Biochemist: The target is the methyltransferase N6AMT1: MKMSGLKTPDYSHLHSEDFQDVYEPAEDTFLLLDALEKDAEFIQRKRPCVCVEVGSGSGVVITFLAQLLNNFSMCLAVDRNPKAATSTKRTAAQNGVAVEVVNSDLLSALQPHLHGNVDVLVFNPPYVVTPPEEVSRVGSSSIASSWAGGTNGREVLDRLLPHVGQLLSAEGVFYLLVIKENKPDDIRQILAEQKLSCEVLIERRAGPEHLSVLKFHHDPPS

The starting minibinder is: MSKKELYERGKFYFENLKRRNPGVTEKDFEEAVEPFEEFLEESDDITEIVIFLLDLIIELRRK

Folding the sequences together gives this model.
């Protein structure tokens, strides 16, 4: 049976006490779901084998991706916050999908094994502009690690960006959530140096924030 | 995680991959899984278990 529109995963198992420690799904989360839904046919036609979300938070996004792929891809989630990693496992289970979850700072020990093998990469980074010391000061289990992005809101994201081209498989795609303050043209240029092409897939103004989901993939062969 | 549970999770991913690539055989799967009998007795580390599943899928994908 074809689903008539993709539904937001059920996260009713999470309550106010969970959201004291784990980022509650918000406008950035829902924009990222809308981006994946908009690109659903593209993603499905690639028949991805390995899909990864960095910073899975509540687990809503990786769970949606697993549902989109009819639970046949290996969907992997990482989060530096152990409570977010636990919440991701619970959200996947609540929605009947298989997600492998690791409590990890970015990809860490997984990264060498993912080289050239990531078919779908997704990241909603801590994008809020803060003083740099807030990034270094917050603990991994602190909810502030969900938003504290330091200078330009880029300090966490900038640790992943140099590796994206190496991580993606030949037909791999990277979906990145950013705000205007993160300097999307600069991000585009960093990844263009890795031979990745960029498309602005979807944008939305949410109060003072101009949210965008950027889609990156390898340049066509010359 | 028990050896049986890990085998069943690896088998789940193998069956999905076999649908996409019929060249992947039961023998390929059994050969890829064999080294991990010793690993499982030595580790309950979630990260190492996920690395095993990931490497299994990546190896089988190449067939």

Structural biologist: Every structure and effect here comes from a computed prediction of the interface, not from measurement.

Biochemist: What do Leu17→Ala and Arg19→Lys in the binder's helix 1 do, together with Ile58→Leu in helix 3?

Structural biologist: They are predicted to improve binding, making this mutant the running best. Lys19 keeps arginine's contact with target Phe72 and adds a backbone hydrogen bond to target Arg47. Ala17 gives up a marginal contact, while Leu58 rests against target Asn117 as isoleucine does. No substitution can be credited alone.

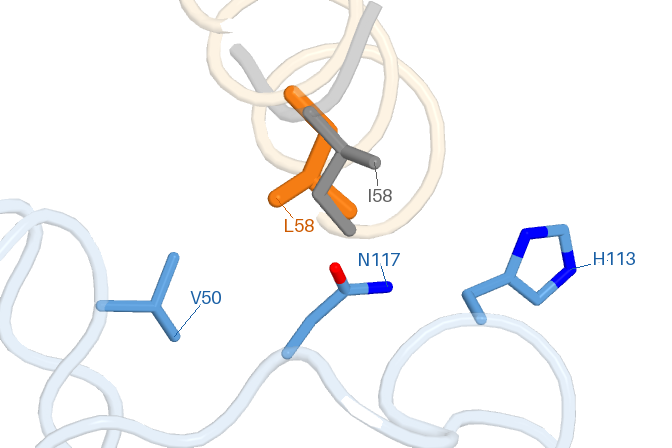
Ile58→Leu near target Val50, His113 and Asn117, with the old side chain gray, the new one orange and target residues blue. Only one of the repeated predictions is pictured each time, with dashes for its possible hydrogen bonds; the text goes by what most predictions agree on, which may be fewer bonds.

Biochemist: What about Arg9→Phe in helix 1 with Leu54→Gln in helix 3?

Structural biologist: The pair is strongly disfavored by the calculation, which finds no reliable placement for the binder. Arg9 normally forms a salt bridge with target Glu100, and Leu54 nestles among target Val50, Met74, His113 and Leu114. Removing the charge or putting an amide in that largely hydrophobic patch could be responsible.

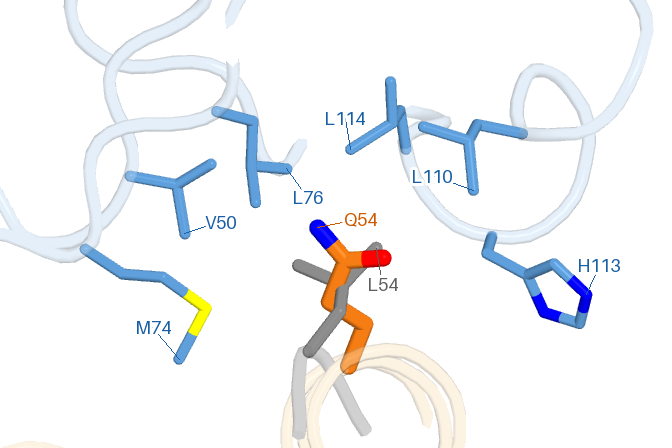
Leu54→Gln among target Val50, Met74, His113 and Leu114.

Biochemist: And Tyr13→Lys and Arg20→Phe in helix 1, plus Ile51→Val in helix 3?

Structural biologist: This mutant underperforms in silico. Lys13 trades tyrosine's hydrogen bond with target Glu100 for one to the target's Ser73 backbone. Phe20 still touches target Phe72 but loses arginine's bond to its backbone. The shorter Val51 keeps target His113 while losing Ala109 and Leu110. Any of these losses may matter.

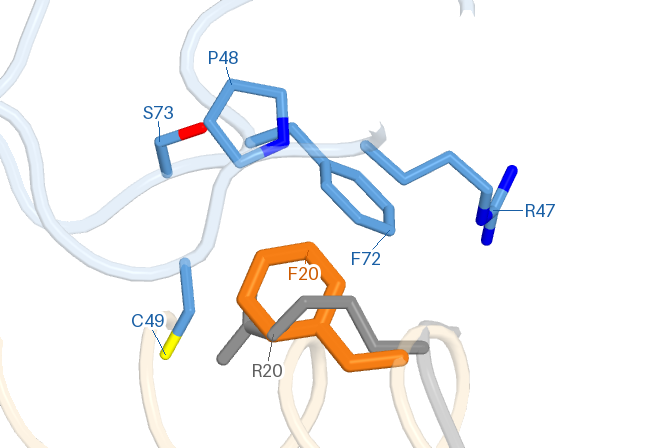
Arg20→Phe beside target Pro48, Cys49 and Phe72.

Biochemist: How do Arg9→Val, Leu54→Phe and Leu58→Glu fare?

Structural biologist: They are predicted to destabilize the complex severely, leaving no trustworthy binding geometry. Valine cannot form the salt bridge to target Glu100, phenylalanine may crowd leucine's niche, and glutamate brings a charge toward target Asn117. Their effects are inseparable.

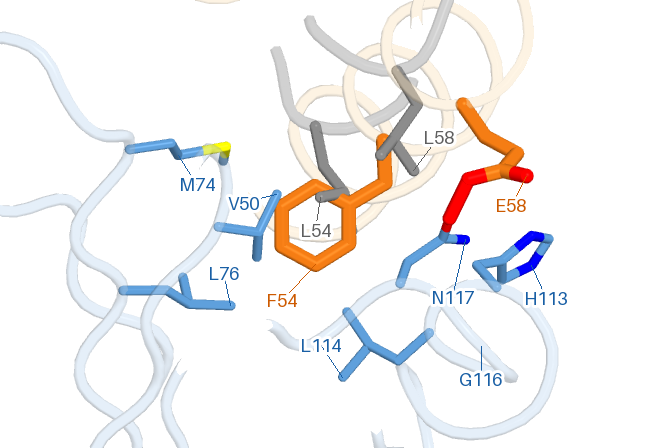
Leu54→Phe and Leu58→Glu near target Met74, Leu114 and Asn117.

Biochemist: What happens with Asp55→His and Arg61→Lys, both in helix 3?

Structural biologist: The effect is predicted to be neutral, so the running best stands. His55 loses aspartate's hydrogen bond to target His113. Lys61 still touches target Cys49 but drops the hydrogen bond to Asn117 and the salt bridge to Asp119. These polar links appear dispensable here.

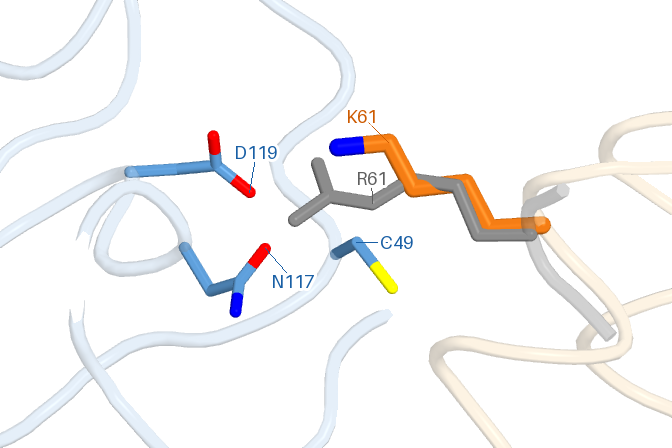
Arg61→Lys near target Cys49, Asn117 and Asp119.

Biochemist: And Arg9→His alone?

Structural biologist: It is predicted to be beneficial and joins the running best. The salt bridge to target Glu100 becomes a hydrogen bond, and the ring lies against both Glu100 and Ala98. Binder Tyr13 also gains target Ala98. A compact polar ring may fit here better than a long, flexible cation.

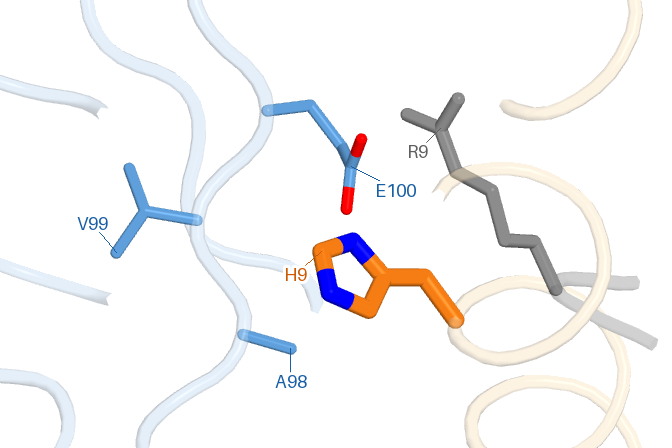
Arg9→His beside target Ala98, Val99 and Glu100.

Biochemist: What does Ile57→Gln do in helix 3?

Structural biologist: It is predicted to impair binding. Isoleucine only grazes target Cys49 and Met74, whereas glutamine settles against Met74. However, binder His9 loses its packing against target Ala98 and Glu100, and Tyr13 loses Ala98, suggesting that the cost arises indirectly in helix 1.

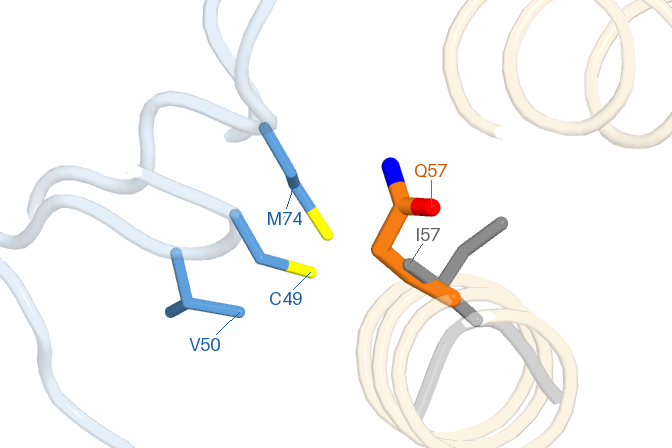
Ile57→Gln near target Cys49, Val50 and Met74.

Biochemist: How about Arg20→Lys, Leu54→Ala and Arg61→Met?

Structural biologist: The calculation heavily disfavors them. Of leucine's target partners, Ala54 retains Met74 but loses Val50, Leu76, His113 and Leu114. Lys20 shifts its hydrogen bonding from the target's Phe72 backbone to that of Arg47 and Pro48, and Met61 cannot pair with target Asp119. The underfilled hydrophobic patch is a plausible cause, though not isolated.

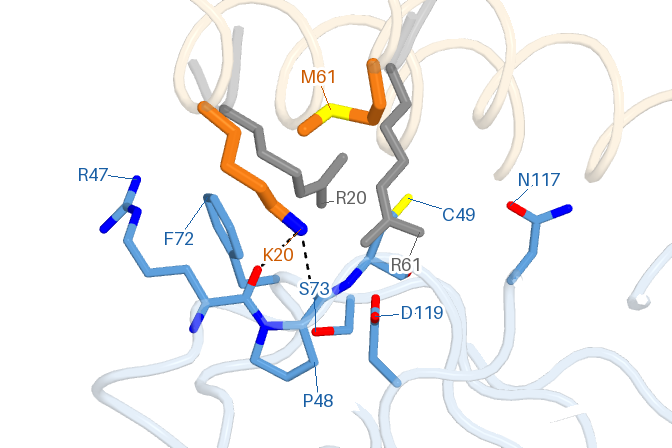
Arg20→Lys and Arg61→Met near target Arg47, Pro48, Phe72 and Asp119.

Biochemist: And Leu53→Ile, in helix 3?

Structural biologist: That substitution is predicted to be deleterious. Both isomers touch target Met74, but binder His9 and Tyr13 again lose target Ala98, and His9 no longer packs against Glu100. Branching nearer the backbone may alter how the binder's helices sit together.

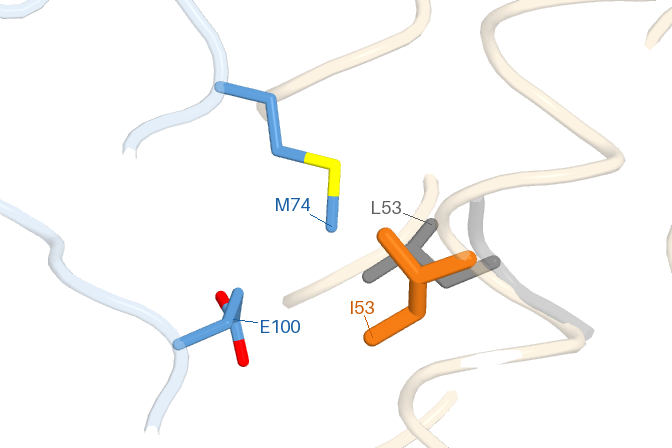
Leu53→Ile beside target Met74 and Glu100.

Biochemist: What comes of Leu53→Met with Leu54→Ile?

Structural biologist: This mutant performs about as well as the running best in silico, without replacing it. Met53 keeps target Met74 and also reaches Glu100. Ile54 holds target Met74, His113 and Leu114 but loses Val50 and Leu76. A leucine-sized aliphatic residue seems tolerable at 54, although Met53 may be compensating.

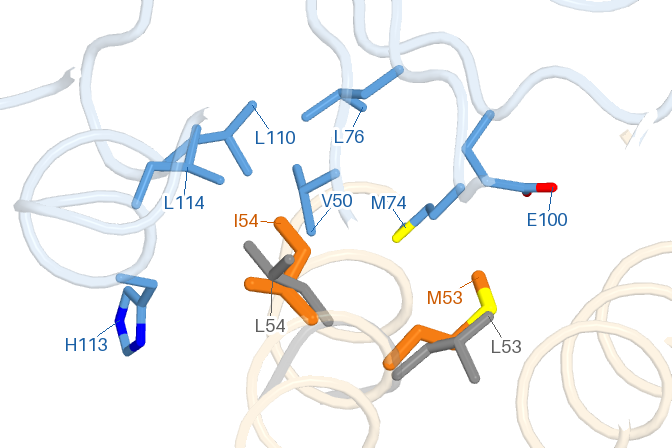
Leu54→Ile and Leu53→Met near target Met74, Glu100, His113 and Leu114.

Biochemist: What about the binder's Ser2→Glu in helix 1 and Val50→Ile in helix 3?

Structural biologist: They are predicted to stabilize the complex, and both enter the running best. Serine hardly reaches target Lys89, while Glu2 forms a salt bridge with it. Ile50 meets target Glu100 and Val102 just as valine does, perhaps filling the space better. Either could supply the gain.

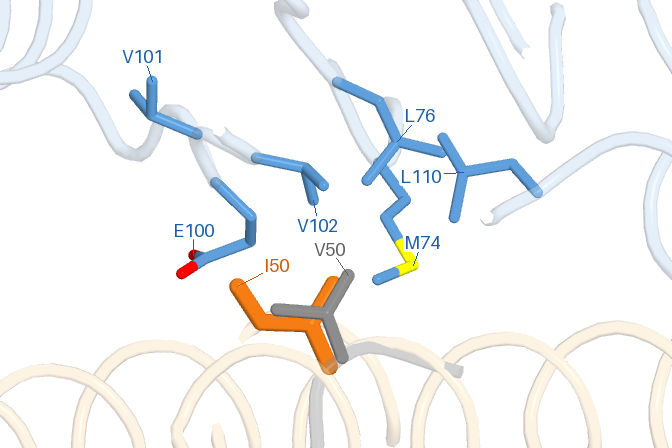
Binder Val50→Ile near target Leu76, Glu100 and Val102.

Biochemist: And Phe12→Asn, in helix 1?

Structural biologist: Predicted binding is essentially unchanged, so it is not carried forward. Phenylalanine only brushes target Ala98, and asparagine instead hydrogen-bonds to the target's Asn71 backbone. The ring probably contributes little here.

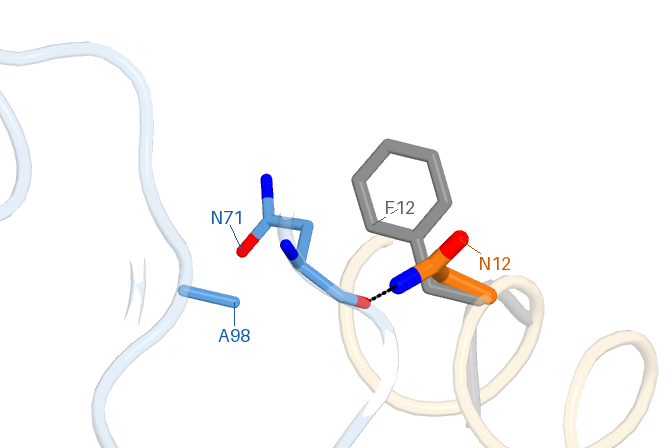
Phe12→Asn between target Asn71 and Ala98.

Biochemist: How does Arg61→Tyr compare?

Structural biologist: It underperforms in silico. Tyrosine keeps target Cys49 but exchanges the links to target Asp119 and the Asn117 backbone for a hydrogen bond to the Phe72 backbone. Binder Arg20 loses target Cys49 and approaches the likewise positive Arg47. Since the Lys61 mutant sheds the salt bridge without a net penalty, this disturbance or the missing charge may explain more.

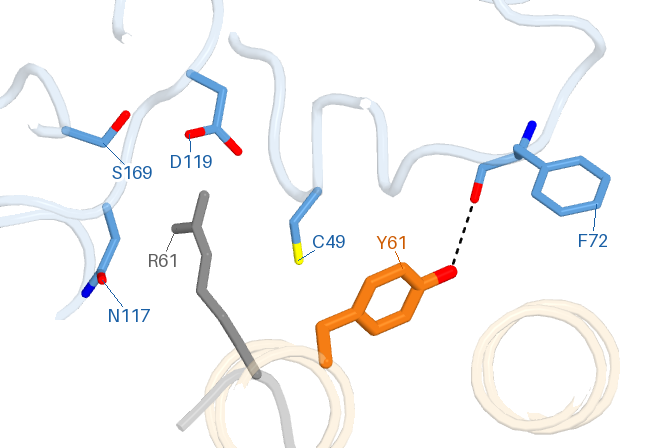
Arg61→Tyr near target Cys49, Phe72, Asn117 and Asp119.

Biochemist: What does Phe52→Tyr do in helix 3?

Structural biologist: It is predicted to be neutral and is not retained. Neither ring makes lasting contact with the target, so the added hydroxyl presumably has nothing there to engage.

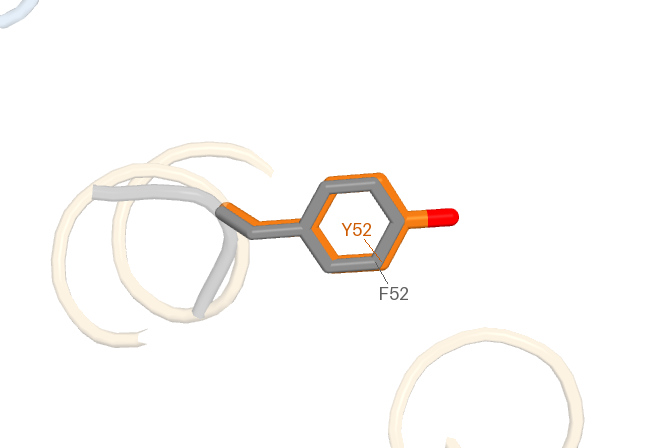
Phe52→Tyr, with no target residue close enough to draw.

Biochemist: And His9→Asn and Phe12→Ser, with Phe29→Tyr in helix 2?

Structural biologist: The calculation is indifferent, and the running best stays. Asn9 preserves the contact with target Ala98 and the hydrogen bond to Glu100. Ser12 merely skims target Asn71, and neither residue at 29 engages the target. Binder Glu5 replaces Glu2 as the partner of target Lys89.

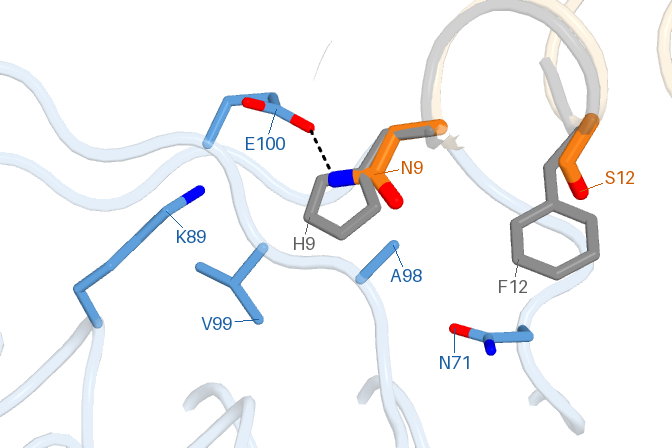
His9→Asn and Phe12→Ser near target Asn71, Ala98 and Glu100.

Biochemist: Which design comes out best overall?

Structural biologist: The one carrying Ser2→Glu, Arg9→His, Leu17→Ala, Arg19→Lys, Val50→Ile and Ile58→Leu. Its interface is confidently modelled, and it far outperforms the start in silico: MEKKELYEHGKFYFENAKKRNPGVTEKDFEEAVEPFEEFLEESDDITEIIIFLLDLILELRRK

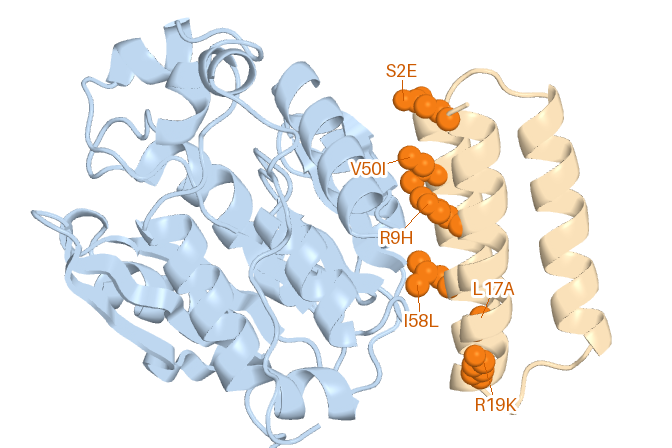
The final complex, with the target pale blue, the binder pale orange and side chains that differ from the start as orange spheres.

Biochemist: What does this target want from a binder?

Structural biologist: The predictions favor an aliphatic face on helix 3: binder Leu54 against target Val50, Met74, Leu76 and Leu114, supported by Ile50, Ile51, Leu53, Ile57 and Leu58. On helix 1, they favor a compact hydrogen-bonding residue at 9 and tyrosine at 13 facing target Glu100, arginine at 20 by target Phe72, and possibly an acidic side chain near target Lys89. Binder positions 12, 29, 52 and 55 look tolerant of the changes tried.

They argue against isoleucine at 53, glutamine at 57 and tyrosine at 61. Polar, aromatic or tiny residues at 54 look riskiest, though each appears only alongside other substitutions.